The starting design was a 93-residue minibinder that laid its second and third helices against the phosphocarrier protein NPr from Enterobacterales. Every structure and binding outcome here came from computation, with no experiment behind it.

The target: MKTHEVIIRSEEGLHARPAADFVDKSISFTSKITLEKDGEIFNAKSITSVLSMGACKNDKIIIMADGADEAFAIADLTSLLNAVE

The starting binder: GIDALEARIKRAVRRYRRRAPEIRSPRIRRKYLFHLRDGADAMEIFVRIVRRKQADGSATRASVQFAFDDAELLYRFFERKMESIRAEGRAAN

Modelled complex:
């Protein structure tokens, strides 16, 4: 299992389009992928779960990946969240 | 099914786009148009995900149903967001 913390920098937060891109990428991995915000756990492969997280600018999000491709999942998903404008 | 959901999504997006001038505040109208495009793009991505799973011979029936249900909930989320912004626009008028 691997984890990595990302801070949301976008003024609009993790809004619908980047959230959908994130979920689409998450689905491409076989690893179990979850997100944590303020102690609450969300399913990275569900758009409604990710949107319900309500991630805003400056929120800390922990990406957790557990599986054969966990290292690739962490790298790609971190890059995606860092690119959210 | 997914074809009916997609048609419903497209009609809703067109309807909300036509109503943008009802919001008199330029700031709130810009917010409205941003979220309209943002939500439309997100829903388009999910329609493609559902279709991809339906075409995938190895996908389970439960997995396809989960993706379809998620797309429907995304559509309802989009409607709630757009109506919230419209209410904000009315309060500012």
């Amino acid at each position: 299992m691997k984890t990595h913390e990302v801070i949301i920098r976008s003024e609009e937060g993790l809004h619908a389009r980047p959230a959908a891109d994130f979920v689409d990428k998450s689905i491409s991995f076989t690893s179990k992928i979850t997100l944590e915000k303020d102690g609450e756990i969300f399913n990275a492969k569900s758009i409604t779960s990710v949107l319900s997280m309500g991630a805003c600018k400056n929120d800390k999000i922990i990406i957790m990946a557990d599986g054969a491709d966990e290292a690739f999942a962490i790298a790609d998903l971190t890059s995606l969240l860092n690119a959210v404008e | 099914g997914i074809d009916a959901l997609e048609a419903r999504i497209k009609r809703a997006v067109r309807r909300y786009r036509r109503r943008a001038p009802e919001i008199r505040s330029p700031r709130i109208r810009r917010k409205y148009l941003f979220h309209l495009r943002d939500g439309a793009d997100a829903m388009e991505i999910f329609v493609r995900i559902v279709r991809r799973k339906q075409a995938d011979g190895s996908a389970t029936r439960a997995s396809v149903q989960f993706a379809f249900d998620d797309a429907e909930l995304l559509y309802r989320f989009f409607e709630r967001k757009m109506e919230s912004i419209r209410a904000e626009g009315r309060a500012a008028n």

On the binder's helix 2, Asp38 hydrogen-bonded to the target's His15 and the backbone of Ala16 and Arg17. The binder's Asp41 and Arg52 formed salt bridges with the target's Arg17 and Asp24, respectively, with hydrophobic side chains packed in between. On helix 3, Asp70 hydrogen-bonded to the target's Ser46, Thr48 and the backbone of Ile47. This design served as the first lead.

Introducing F46Q into the binder sharply lowered its predicted affinity. Phe46, on helix 2, had rested against the target's Val23 and Ile47, whereas the mutant could not be placed reliably. Perhaps this version of the binder depended on that hydrophobic contact, which a polar amide would replace poorly.

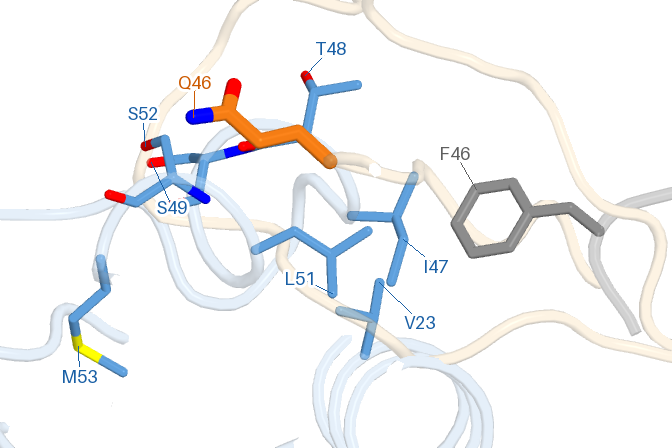
F46Q overlaid on the earlier pose near the target's Val23 and Ile47, with the old side chain gray, the new one orange and target residues blue. Throughout, dashed lines are the polar contacts of just the one model drawn; the text counts only contacts that most of the models share.

Given R52Q+D70N, the binder was expected to bind far worse, and its position became uncertain. Both replacements removed a charge, one from the salt bridge to the target's Asp24, the other from the hydrogen bonds around its Ser46 and Thr48. Either or both could have been responsible.

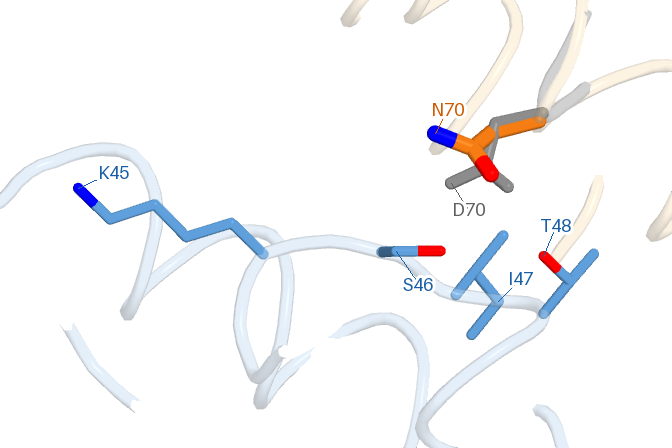
D70N overlaid on the earlier pose beside the target's Ser46, Ile47 and Thr48.

The Y32V mutant fell far below the current lead in predicted binding and had no dependable pose. Tyr32, on helix 2, had made no consistent contact with NPr, so the interface offered no explanation. The ring may have supported the binder's own fold.

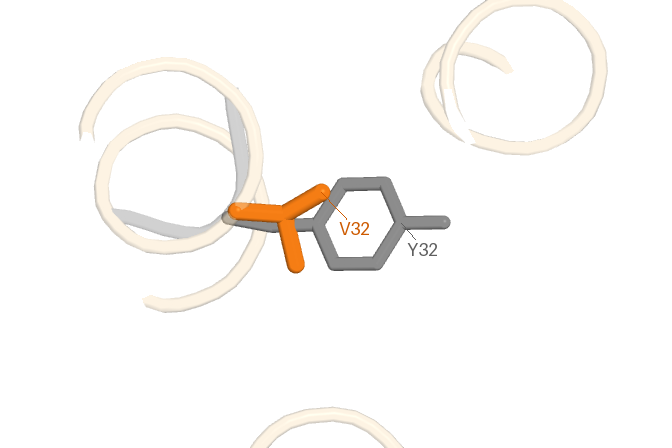
Y32V overlaid on the earlier pose, with no target residue close enough to draw.

Next came I49M, which diminished modelled binding. Ile49, on helix 2, had packed against the target's Asp24 and Ile27, while methionine reached only Ile27. The branched, stiffer isoleucine probably filled this spot better.

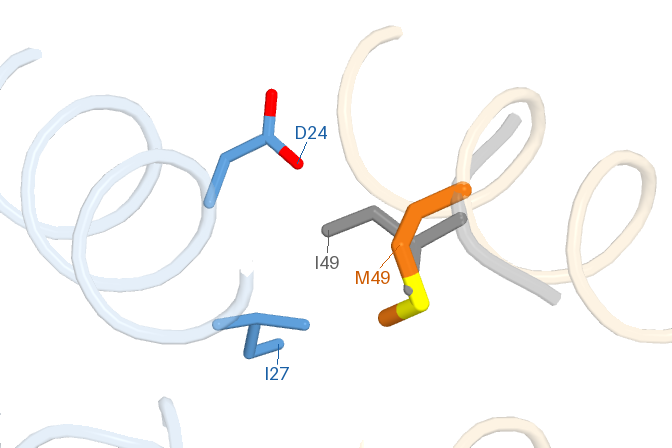
I49M beside the target's Asp24 and Ile27.

As I read the prediction, F46K was a large loss for binding. The binder's contacts from Phe46 to the target's Val23 and Ile47 gave way to an unreliable pose. A charge beside those nonpolar side chains was plausibly more than this design could absorb.

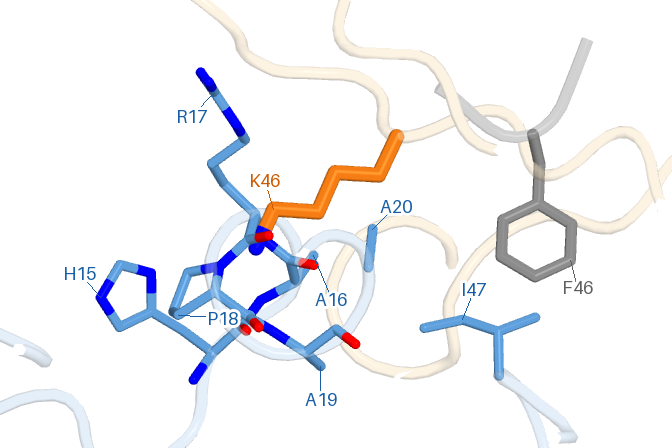
F46K overlaid on the earlier pose near the target's Ala16, Ala20 and Ile47.

Putting F34Y into the binder reduced its computed affinity. Phe34, on helix 2, had lain against the target's Glu12 and His15. Tyrosine added only a hydroxyl, but the resulting placement was too uncertain to show what that group did.

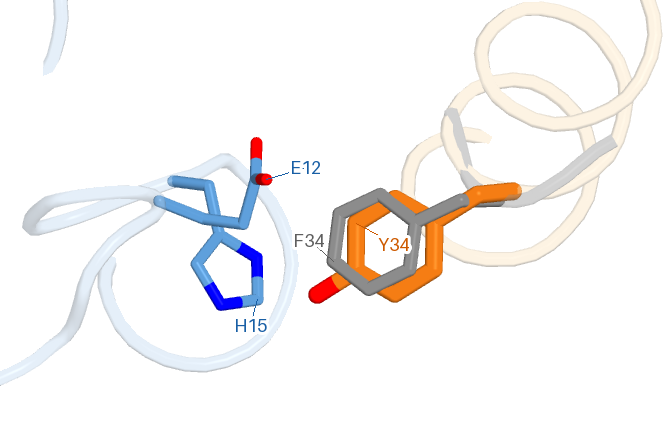
F34Y beside the target's Glu12 and His15.

With I23V, the binder was predicted to bind better, and this mutant became the current lead. The position lay in a binder loop, where neither isoleucine nor the smaller valine steadily touched NPr. Any benefit was presumably indirect.

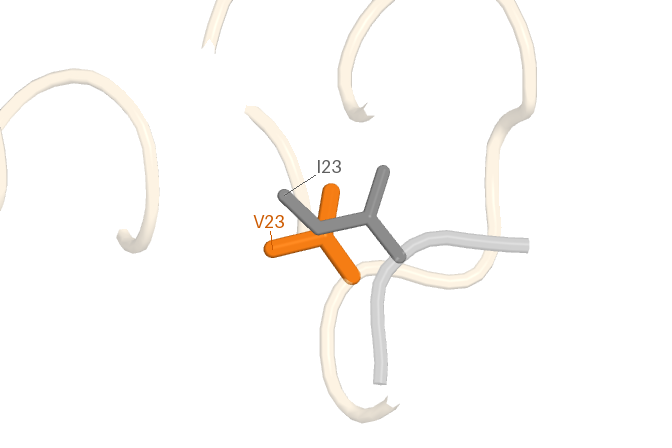
I23V, with no target residue near enough to be shown.

The L73G mutant far outperformed the current lead in modelled binding and took its place. Leu73, on helix 3, had pressed against the target's Thr48, which glycine only grazed. Since glycine usually destabilizes helices, I suspect the gain came from removing a leucine that fitted awkwardly beside this polar threonine.

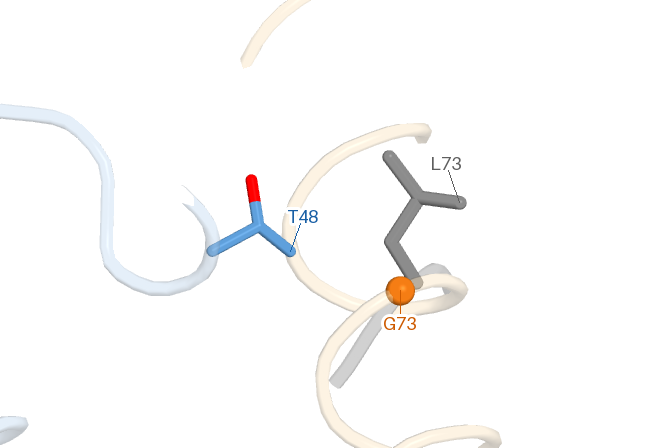
L73G beside the target's Thr48.

Then came F46M+K53L, which enhanced predicted binding and was carried forward. The flexible Met46 kept the contact with the target's Ile47 but gave up its Val23. Further along helix 2, Lys53 had brushed the target's Ile27, while leucine made no lasting contact. Neither replacement was tested alone, so the credit belonged to the pair.

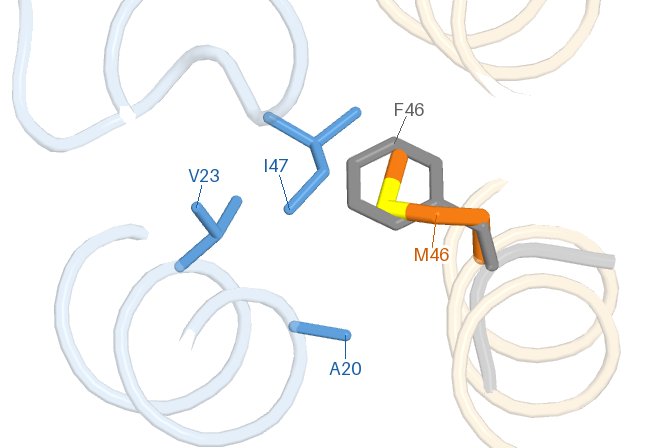
F46M near the target's Ala20, Val23 and Ile47.

To my eye, F34Y, now made in the current lead, was a non-event for predicted binding, and Phe34 stayed. Tyrosine held on to the target's Glu12 but lost His15. The same replacement had hurt earlier, so its cost seemed to depend on the rest of the binder.

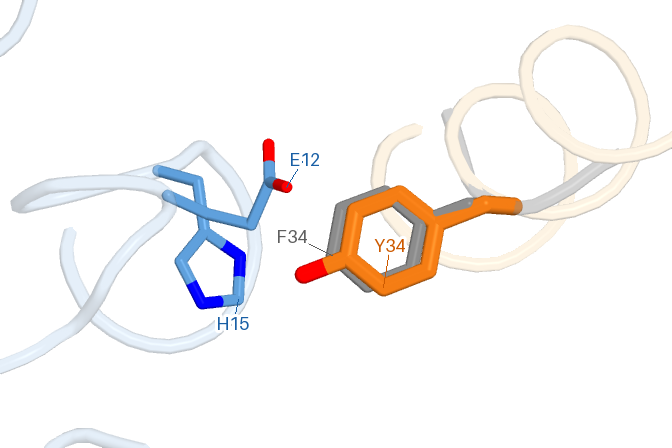
F34Y near the target's Glu12 and His15.

Introducing D41N left computed affinity about where it was, and the current lead stood. The neutral asparagine lost the salt bridge to the target's Arg17 but still packed against it. That charge pair apparently added little, perhaps because water competed for it.

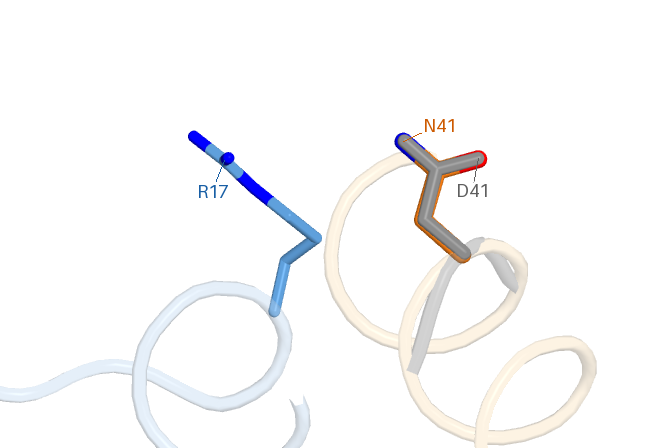
D41N beside the target's Arg17.

Given G73K, the binder was expected to bind much as before, so glycine remained. Lysine restored packing against the target's Thr48 at no evident cost. This suggested that the earlier trouble lay in leucine's branched, greasy shape more than in size alone.

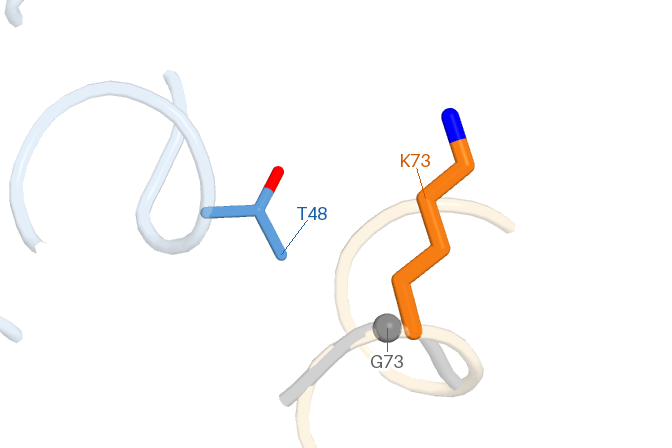
G73K beside the target's Thr48.

The M46Q+F77M mutant roughly matched the current lead in predicted binding and was not kept. Like methionine, Gln46 packed on the target's Ile47. On helix 3, Phe77 had touched the target's Leu51, and Met77 reached Thr48 as well, as did the binder's Asp70. Glutamine at 46, so damaging at the start, was tolerated in this setting.

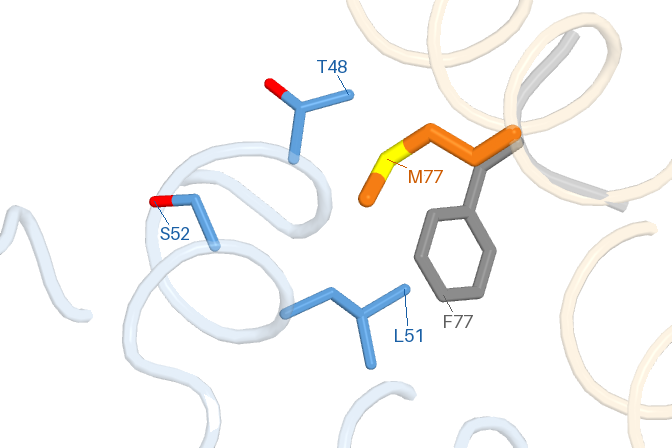
F77M near the target's Thr48, Leu51 and Ser52.

Next I come to G73Q, which left modelled binding essentially unaffected and the current lead in place. Like glycine, glutamine scarcely met the target's Thr48. A long, flexible polar side chain again seemed to be accommodated there.

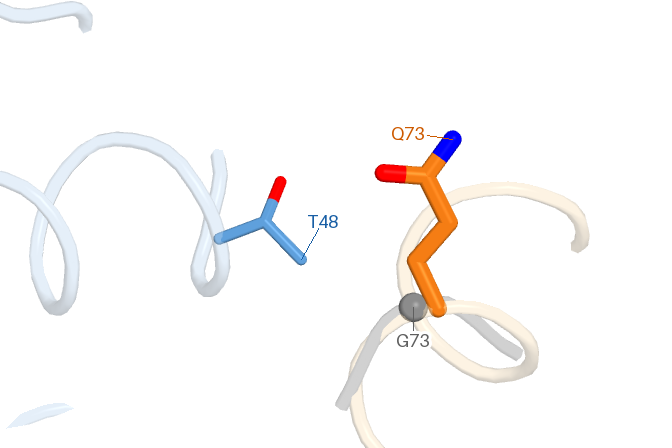
G73Q beside the target's Thr48.

As I saw it, F77M on its own was neutral for predicted binding, and Phe77 was retained. Methionine preserved the contact with the target's Leu51 and added Thr48, to no clear advantage. A nonpolar side chain apparently sufficed without being aromatic.

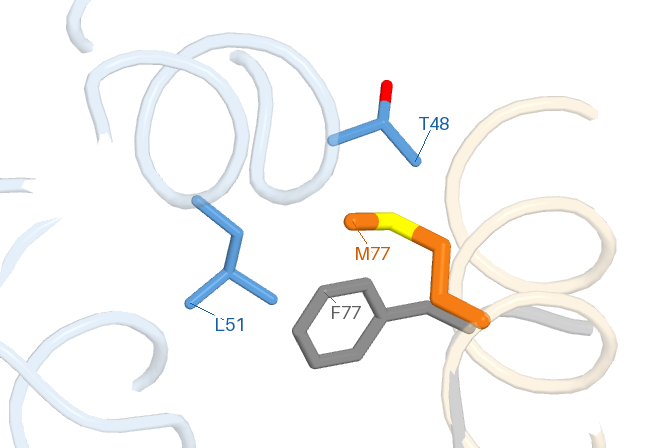
F77M beside the target's Thr48 and Leu51.

Bringing M46G into the binder kept its computed affinity about level, and the current lead was unchanged. Glycine hardly reached the target's Ile47, and the binder's Ile45 lost its packing against the target's Arg17. By this stage, the rest of the interface seemed able to hold without a side chain at 46.

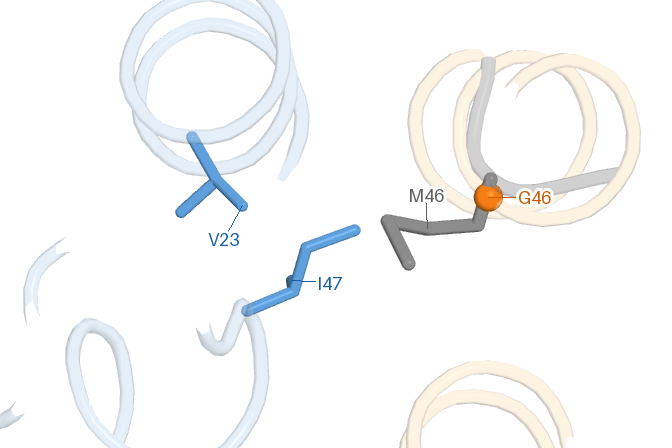
M46G near the target's Val23 and Ile47.

With G39V+M46V, the binder was predicted to bind about the same, and the pair was not adopted. On helix 2, Val39 packed against the target's Ala16, which glycine had only skimmed, and Val46 still met its Ile47. The binder's Asp38 and Ile45 lost packing on the target's Arg17, while Asp70 shifted its packing from Ile47 to Thr48. These gains and losses may have cancelled.

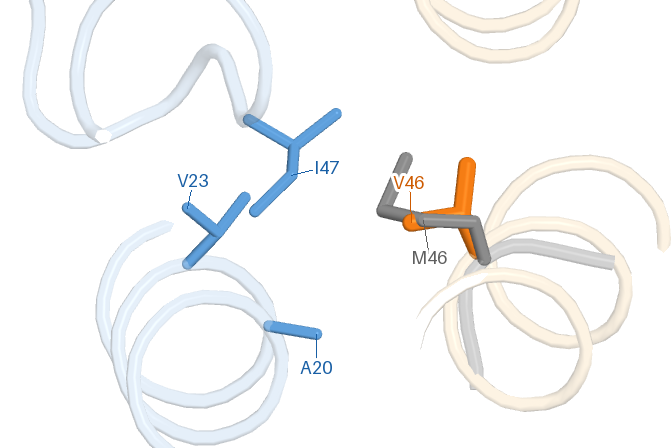
M46V near the target's Ala20, Val23 and Ile47.

The best design overall carried I23V+F46M+K53L+L73G. It was predicted to bind far better than the starting design, with a confidently modelled interface.

Its sequence: GIDALEARIKRAVRRYRRRAPEVRSPRIRRKYLFHLRDGADAMEIMVRIVRRLQADGSATRASVQFAFDDAEGLYRFFERKMESIRAEGRAAN

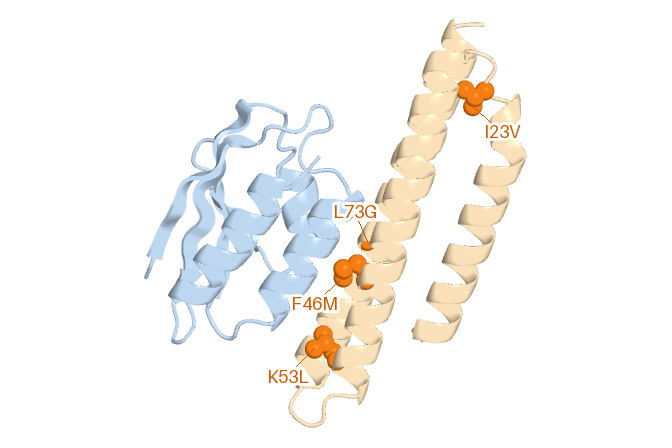
The final complex, with the target pale blue, the binder pale orange and side chains that differ from the start as orange spheres.

So what did NPr want? The predictions favored a hydrophobic strip with polar anchors. The binder's Asp38 gripped the target's His15 and neighboring backbone, though it was never varied. Asp70 bonded to the target's Ser46 through Thr48, and Arg52 paired with its Asp24. Neutralizing those last two together was very costly, whereas the charge on Asp41 was dispensable.

For packing, the predictions favored isoleucine over methionine at binder position 49, against the target's Asp24 and Ile27, and accepted phenylalanine or methionine at 77, against its Leu51. Phenylalanine was the safer choice at 34. The binder's Ala42, Ile45, Phe66 and Leu74 completed the surface but went untested.

Leucine was the residue to avoid at binder position 73, facing the target's Thr48, where glycine, lysine and glutamine all served. Glutamine or lysine at 46 was harmful in the starting design, although that position became permissive later. Away from the interface, the predictions favored keeping the binder's Tyr32 and placing valine in its loop at 23.